Side-chain changes in a nanobody designed against the putative toxin RelE3

The starting design was a 121-residue nanobody (VHH), modelled against a largely helical surface of the putative toxin RelE3 from Crenothrix polyspora. All structures and binding effects described here were computed, not measured.

Target sequence: MPQIIYSDQSNRDLARLSEFMAKIEPTLRSRVVITIVNAIERLKIFPEIAKPSQDKKYQHMRELFIPFGAAGYAALYEYQEKTDTILIASIRHVREAGYKLNQ

Starting nanobody sequence: QVQLQESGGGLVQPGGSLRLSCAASGRISGNYAFSWFRQAPGKEREFVAVALRVSGITFYADSVQGRFTVSRDDAKNTVYLQMNSLKPEDTAVYYCAIERLRGGDTFEDYWGQGTQVTVSA

Computed backbone of the complex, before any changes:
Amino acid sequence: MPQIIYSDQSNRDLARLSEFMAKIEPTLRSRVVITIVNAIERLKIFPEIAKPSQDKKYQHMRELFIPFGAAGYAALYEYQEKTDTILIASIRHVREAGYKLNQ
Amino acid sequence: QVQLQESGGGLVQPGGSLRLSCAASGRISGNYAFSWFRQAPGKEREFVAVALRVSGITFYADSVQGRFTVSRDDAKNTVYLQMNSLKPEDTAVYYCAIERLRGGDTFEDYWGQGTQVTVSA
Repeated sequence: MPQIIYSDQSNRDLARLSEFMAKIEPTLRSRVVITIVNAIERLKIFPEIAKPSQDKKYQHMRELFIPFGAAGYAALYEYQEKTDTILIASIRHVREAGYKLNQ
Repeated sequence: QVQLQESGGGLVQPGGSLRLSCAASGRISGNYAFSWFRQAPGKEREFVAVALRVSGITFYADSVQGRFTVSRDDAKNTVYLQMNSLKPEDTAVYYCAIERLRGGDTFEDYWGQGTQVTVSA
């Protein structure tokens, strides 16, 4: 099974996303993170299930949609076949303008 | 049922260190989070730290970032909170919590009874 590696940016994204939800409802802090991580863990079984990203800068990556309530999150990732590794590059809410990869 | 037992609290001088433990009894399956919260007198309970079992992801409240470290021993179903450079503002009852997703969208929450940490000025 592939190893999943969360980039520094994706860790910051999880903290940001969980804190936003905690301000709405404190119990959602952990629930958001657990939901996202559970969905990402399924990539160990199906590393190429998600569609390629439609962003020209990241066409070599895939975008996993993660349902949550009426909307959801998206994880931008790459499956690196040589090392059998899934790199989680960035995570966003679907209503955000884009990924924070250039920060 | 899951039962949580905190330990390691006590009285410490400013700048000192303490290590809290939270042992879970009972069977816990699936992906879950161990969390630390704290509550000072007259204040609302606040988040301190979280560690996810499966991914190894950890993150912290801004007020403790760089001073507190969460770790876990999965074989013992135990989470630790190493607290360094303690300040009087860290005085609180510290609670351990487990949150997991059961099938579908149902979450289960389990809480410990808390352990007192006192940092005397």

Residues are numbered sequentially along each chain, without an antibody numbering scheme. Nanobody CDR2 lay across a mostly hydrophobic patch, with L52 on target V33 and V37, V54 on E41, S55 on Y6, I57 on Y6 and L14, and F59 on A15, S18 and V33. A33 in CDR1 rested on target I34, and framework F47 on target R29. CDR3 surrounded target R31: E99 and D109 formed salt bridges with it, and F107 packed against it and I34. In each round, a script altered the parent sequence, meaning the best design so far.

Round 1 introduced D109Y, and predicted binding weakened relative to the parent sequence. The CDR3 aspartate had paired with the positive charge of target R31, which a neutral tyrosine cannot do. The variant could not be placed reliably on the target, so the lost salt bridge was only a plausible cause in this background. D109 was kept.

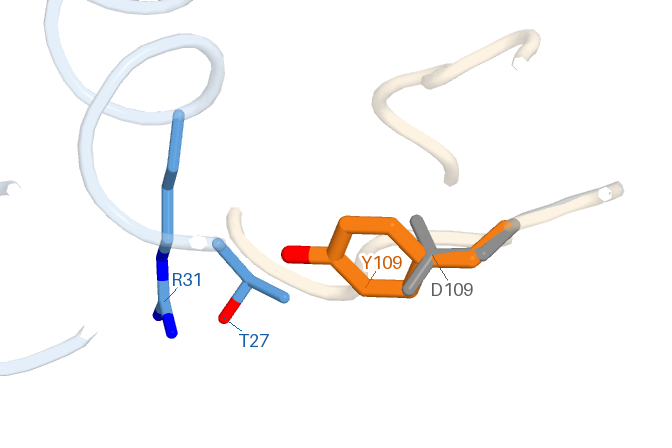
D109Y beside target T27 and R31, with the old side chain gray, the new one orange and target residues blue. Only one of the repeated predictions is pictured each time, with dashes for its possible hydrogen bonds; only those that persist from model to model count as bonds in the text.

In round 2, L52I left predicted affinity essentially as it was. Isoleucine covered target V33 and V37 just as leucine had, and nanobody S55 picked up a contact with V37. The two side chains are equal in size and similarly hydrophobic, which probably explained the tolerance. The change was not adopted.

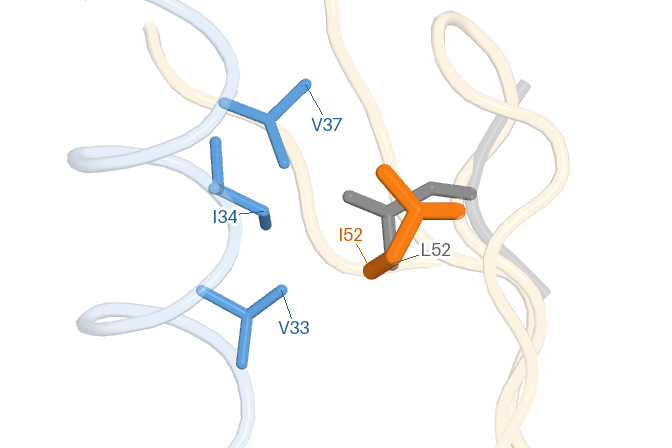
L52I with target V33, I34 and V37.

The round 3 mutant, L52P/I57F/F107K/D109S, looked like a large step backward in the predictions and was discarded. It altered the CDR2 residues covering target Y6, L14, V33 and V37, removed a salt bridge to R31, and put a positive lysine where F107 had lain against that arginine. No dependable binding mode emerged, and the four effects could not be separated.

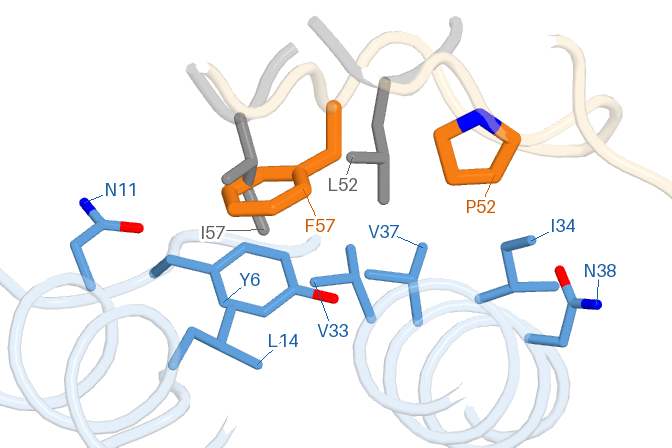
I57F and L52P with target Y6, N11, L14, V33, I34, V37 and N38.

In round 4, S55G spared predicted affinity without improving it. The CDR2 serine had rested against target Y6, whereas glycine only grazed Y6 and E41. This small contact therefore seemed to contribute little, and the parent sequence stayed the same.

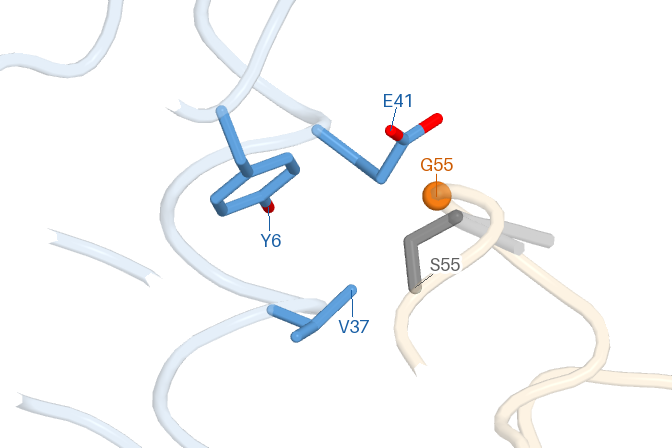
S55G with target Y6, V37 and E41.

Round 5 combined N31T/A33W/F59T/F107W, and predicted binding was greatly weakened. Nanobody N31 had only brushed the target, but A33 and F107 both met target I34, and F59 covered A15, S18 and V33. Two tryptophans may have crowded I34, while threonine offered much less hydrophobic surface than F59. The model found no convincing placement to test either idea, and the set was dropped.

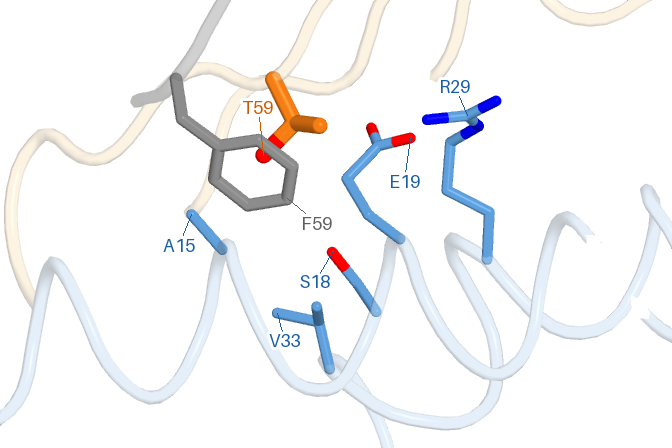
F59T with target A15, S18, E19, R29 and V33.

In round 6, A33D greatly improved predicted affinity. The CDR1 aspartate lay against target I34, as alanine had, and the differences appeared elsewhere. Nanobody F37 gained contact with target T27, F47 with S30, and V50 with I34, while L52 left V33. E99 now hydrogen-bonded to target S30 and touched I34. An acid is not a natural partner for isoleucine, so its own contact did not explain the gain; a shift in how the nanobody sat may have been responsible. This variant became the parent sequence.

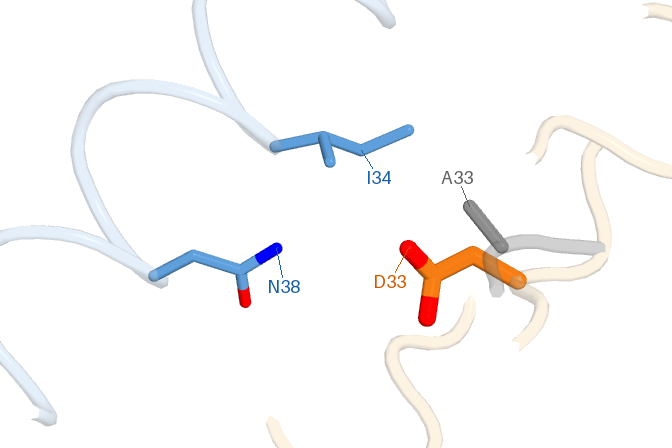
A33D with target I34 and N38, the old nanobody laid onto the new pose.

The round 7 mutant, S55G/E99G/L101I/F107Y, appeared much worse in the model and was not retained. In the parent sequence, S55 touched target E41, and L101 in CDR3 lay at the fringe of I34, T35 and N38. Glycine at 99 removed the side chain that bonded to target S30, and tyrosine at 107 added a hydroxyl to the ring lying on R31 and I34. Either could have mattered, but the complex was too uncertain to tell.

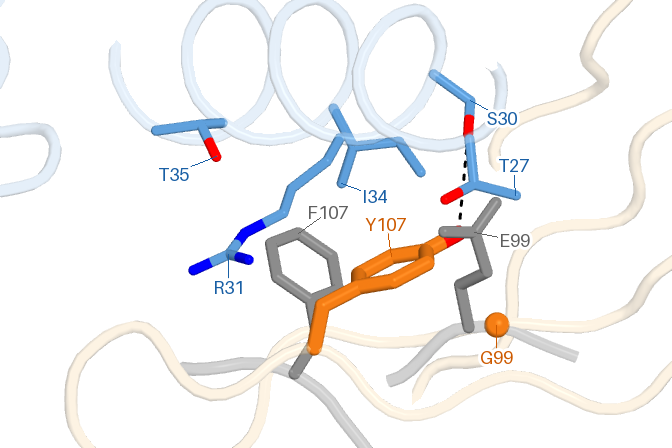
F107Y and E99G with target T27, S30, R31, I34 and T35.

Round 8 tested F107Y alone, which severely compromised predicted affinity. Tyrosine kept the contact with target R31 and formed a hydrogen bond to T35, but it lost I34, and nanobody D105 no longer lay against target F68. Accommodating the hydroxyl apparently cost more in packing than the new bond returned. F107 was kept, and this change alone could have accounted for the previous round's result.

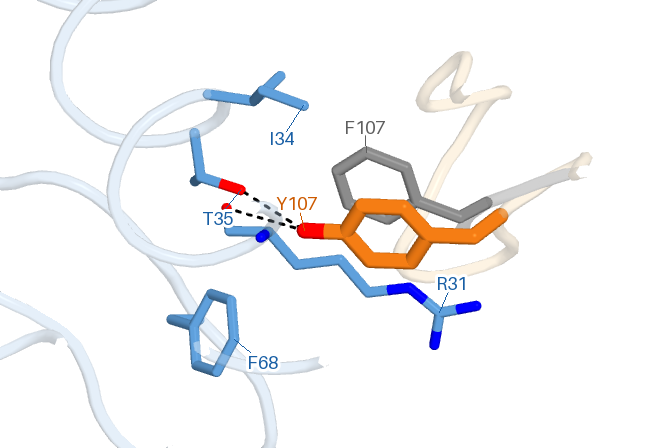
F107Y with target R31, I34, T35 and F68.

For D105S, in round 9, predicted binding was about unchanged. Like aspartate, serine at this CDR3 position lay against F68 in a target loop and hydrogen-bonded to the backbone of G69. The negative charge thus seemed dispensable, but with no gain the parent sequence stood.

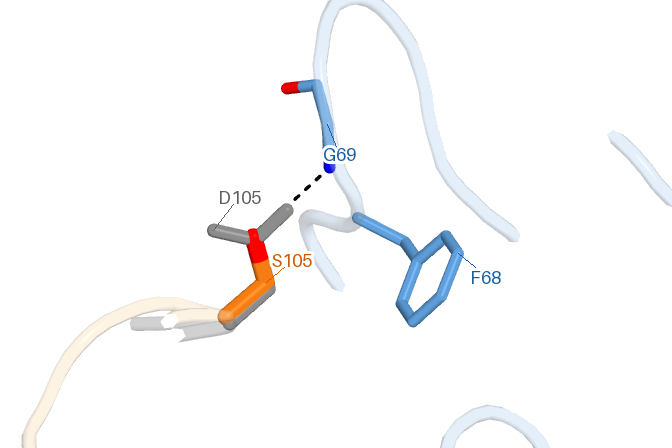
D105S with target F68 and G69.

In round 10, L52I/F59I/L101V/F107L sharply weakened predicted affinity and was rejected. All four positions stayed hydrophobic, yet no reliable complex was obtained. L52 had covered target I34 and V37, and L101 was peripheral. The likelier causes were the two lost rings, F59 on target L14, A15 and V33, and F107 on R31 and I34, since smaller branched side chains may not replace a broad, flat surface.

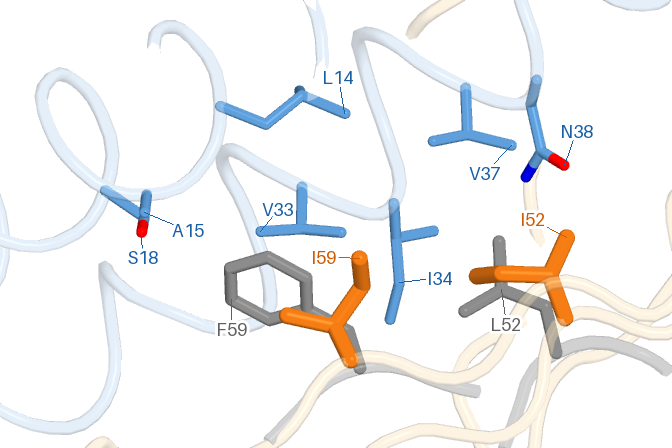
F59I and L52I with target L14, A15, S18, V33, I34, V37 and N38.

The round 11 mutant, L52V/F59L/E99D/F107Y, looked like a major setback in the calculations and was also set aside. It shortened the side chains facing target V37, V33 and S30, and its position on the target could not be resolved. Because it included F107Y, already very unfavorable by itself, it revealed little about the other three changes.

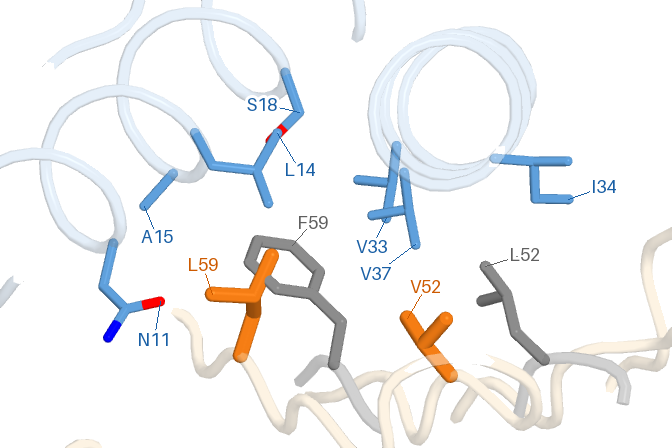
F59L and L52V with target N11, L14, A15, S18, V33, I34 and V37.

In round 12, F107Q strongly compromised predicted affinity, leaving no credible docked structure. Phenylalanine had offered a nonpolar ring to target R31 and I34, whereas glutamine is flexible and ends in a polar amide. Together with F107Y, this suggested that the site suited a ring without polar groups. The parent sequence was retained.

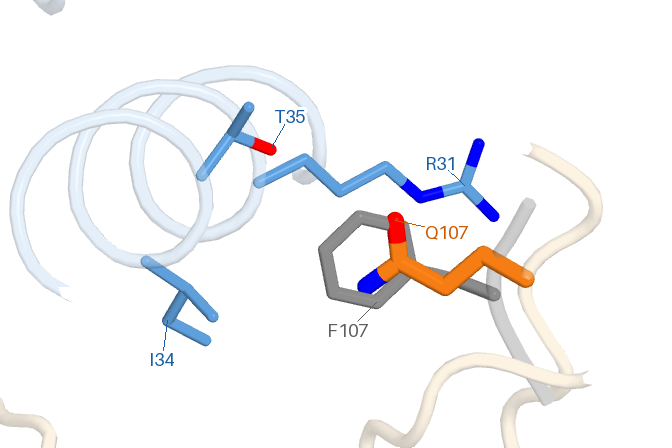
F107Q with target R31, I34 and T35.

Round 13 introduced I57F, and predicted binding improved. In the parent sequence, isoleucine packed only against target Y6; phenylalanine kept that contact and extended to V37. Nanobody V54 also took over from S55 against target E41. The larger ring probably filled more of the hydrophobic space between the strand bearing Y6 and the helix bearing V37. I57F, earlier part of the unfavorable round 3 set, was carried forward.

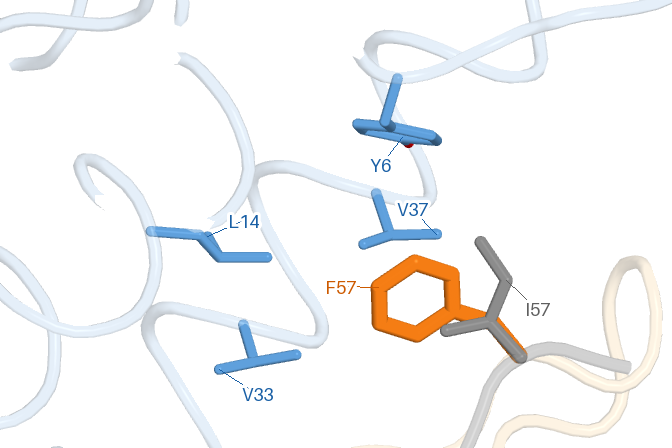
I57F with target Y6, L14, V33 and V37.

In round 14, L52I/G104A/D105P/D109Y improved predicted affinity, and all four changes entered the parent sequence. I52 added target V33 to the contacts with I34 and V37. G104 had made no consistent contact, but A104 lay against target T35 and F68 and formed a backbone-to-backbone hydrogen bond with G69. P105 gave up the aspartate's bond to G69, packed against F68 and G69, and hydrogen-bonded to R31 through its backbone. Y109 exchanged the salt bridge for a hydrogen bond to R31 and packing on T27 and R31.

Alanine and proline may have stiffened CDR3 in a shape suited to the target loop, although no single change could be credited. On the starting design, L52I had been neutral and D109Y unfavorable, so the value of a change may have depended on its surroundings.

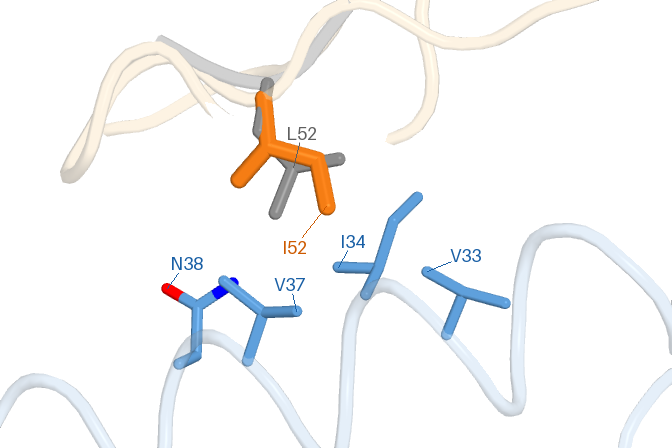
L52I with target V33, I34, V37 and N38.

The round 15 mutant, I52D, looked far poorer in the predictions and was discarded. Isoleucine had sat against target V33, I34 and V37, where a carboxylate would be shielded from water with no compensating charge. That cost was the likely explanation, although the model yielded no trustworthy arrangement to inspect.

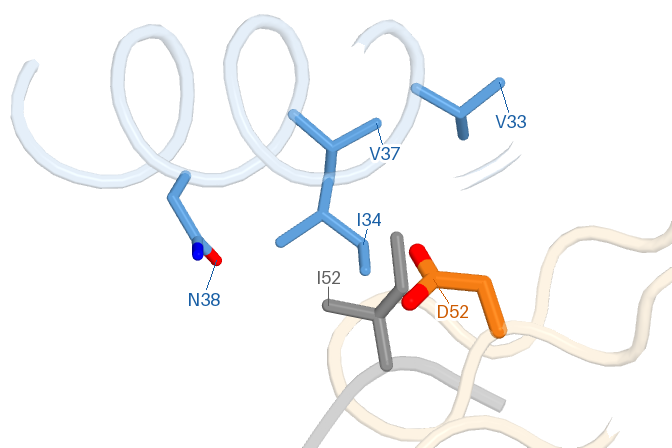
I52D with target V33, I34, V37 and N38.

In round 16, V54F/S55A/F59L/F107Y greatly reduced predicted affinity. V54 had packed against target N38 and E41, but F54 only skimmed E41, which A55 now contacted. L59 held target V33 but lost L14 and A15. Y107 again lost I34, and nanobody A104 lost its packing on T35 and F68 and its bond to G69. The CDR3 losses resembled those of F107Y alone, though the CDR2 changes may have contributed. None was kept.

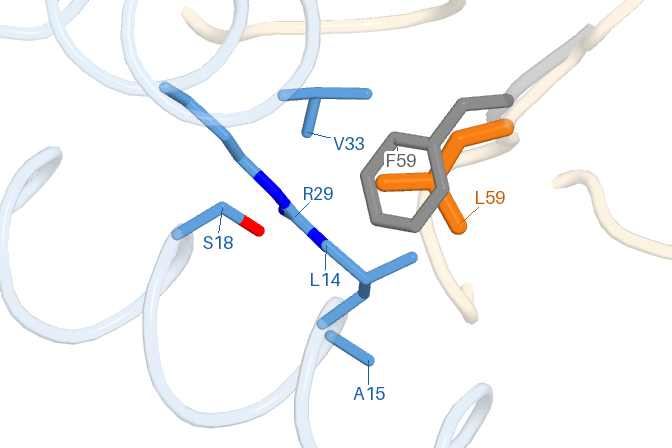
F59L with target L14, A15, S18, R29 and V33.

For Y109F, in round 17, predicted binding weakened. Without the hydroxyl, the ring stayed on target T27 but lost both its hydrogen bond and its packing with R31. Nanobody A104 also slipped off target T35 and F68, and S55 replaced V54 against E41. The bond to R31 may therefore have helped hold CDR3 in place, and Y109 was retained.

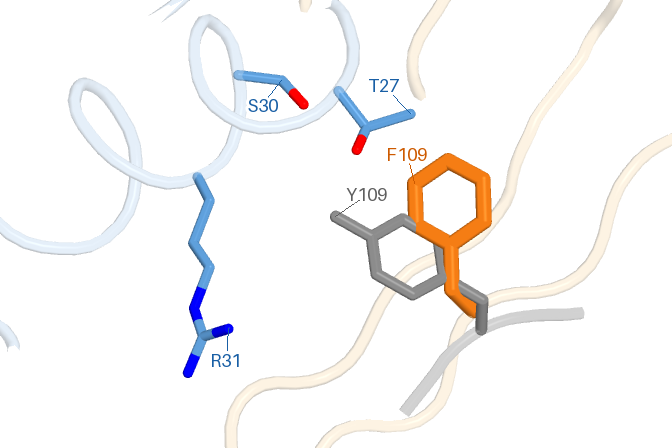
Y109F with target T27, S30 and R31.

The best design overall was the round 14 variant, carrying A33D/L52I/I57F/G104A/D105P/D109Y. It was predicted to bind far better than the starting design, and its interface was modelled with confidence.

Final nanobody sequence: QVQLQESGGGLVQPGGSLRLSCAASGRISGNYDFSWFRQAPGKEREFVAVAIRVSGFTFYADSVQGRFTVSRDDAKNTVYLQMNSLKPEDTAVYYCAIERLRGAPTFEYYWGQGTQVTVSA

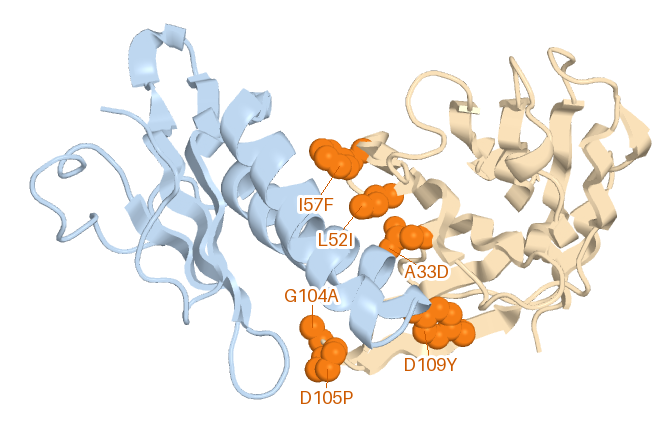
The whole final complex, with the target pale blue, the nanobody pale orange and side chains that differ from the start as orange spheres.

The predictions favored broad hydrophobic coverage of target Y6, L14, A15, V33, I34 and V37. On the nanobody, this meant isoleucine or leucine at 52 and phenylalanine at 57, with F59 alongside, although F59 was never changed alone. They also favored aspartate at 33, apparently through the overall fit, with framework F37, F47 and W111 lying along target P26, T27, R29 and S30. Around target R31, they favored phenylalanine at 107, which also reached I34, and a polar partner at 109: aspartate at first, and tyrosine in the remodelled CDR3. A104 and P105, adopted as part of that set, met the target loop at F68 and G69, while E99 bonded to S30. Position 55 seemed to matter little, and the proximity of nanobody D62 to the like-charged target E19 went untested.

The changes to avoid, according to the predictions, were an acid at 52, removal of the polar group facing R31 at 109, and replacement of F107. Every variant lacking that phenylalanine fared far worse in the model, even where its substitute gained a hydrogen bond.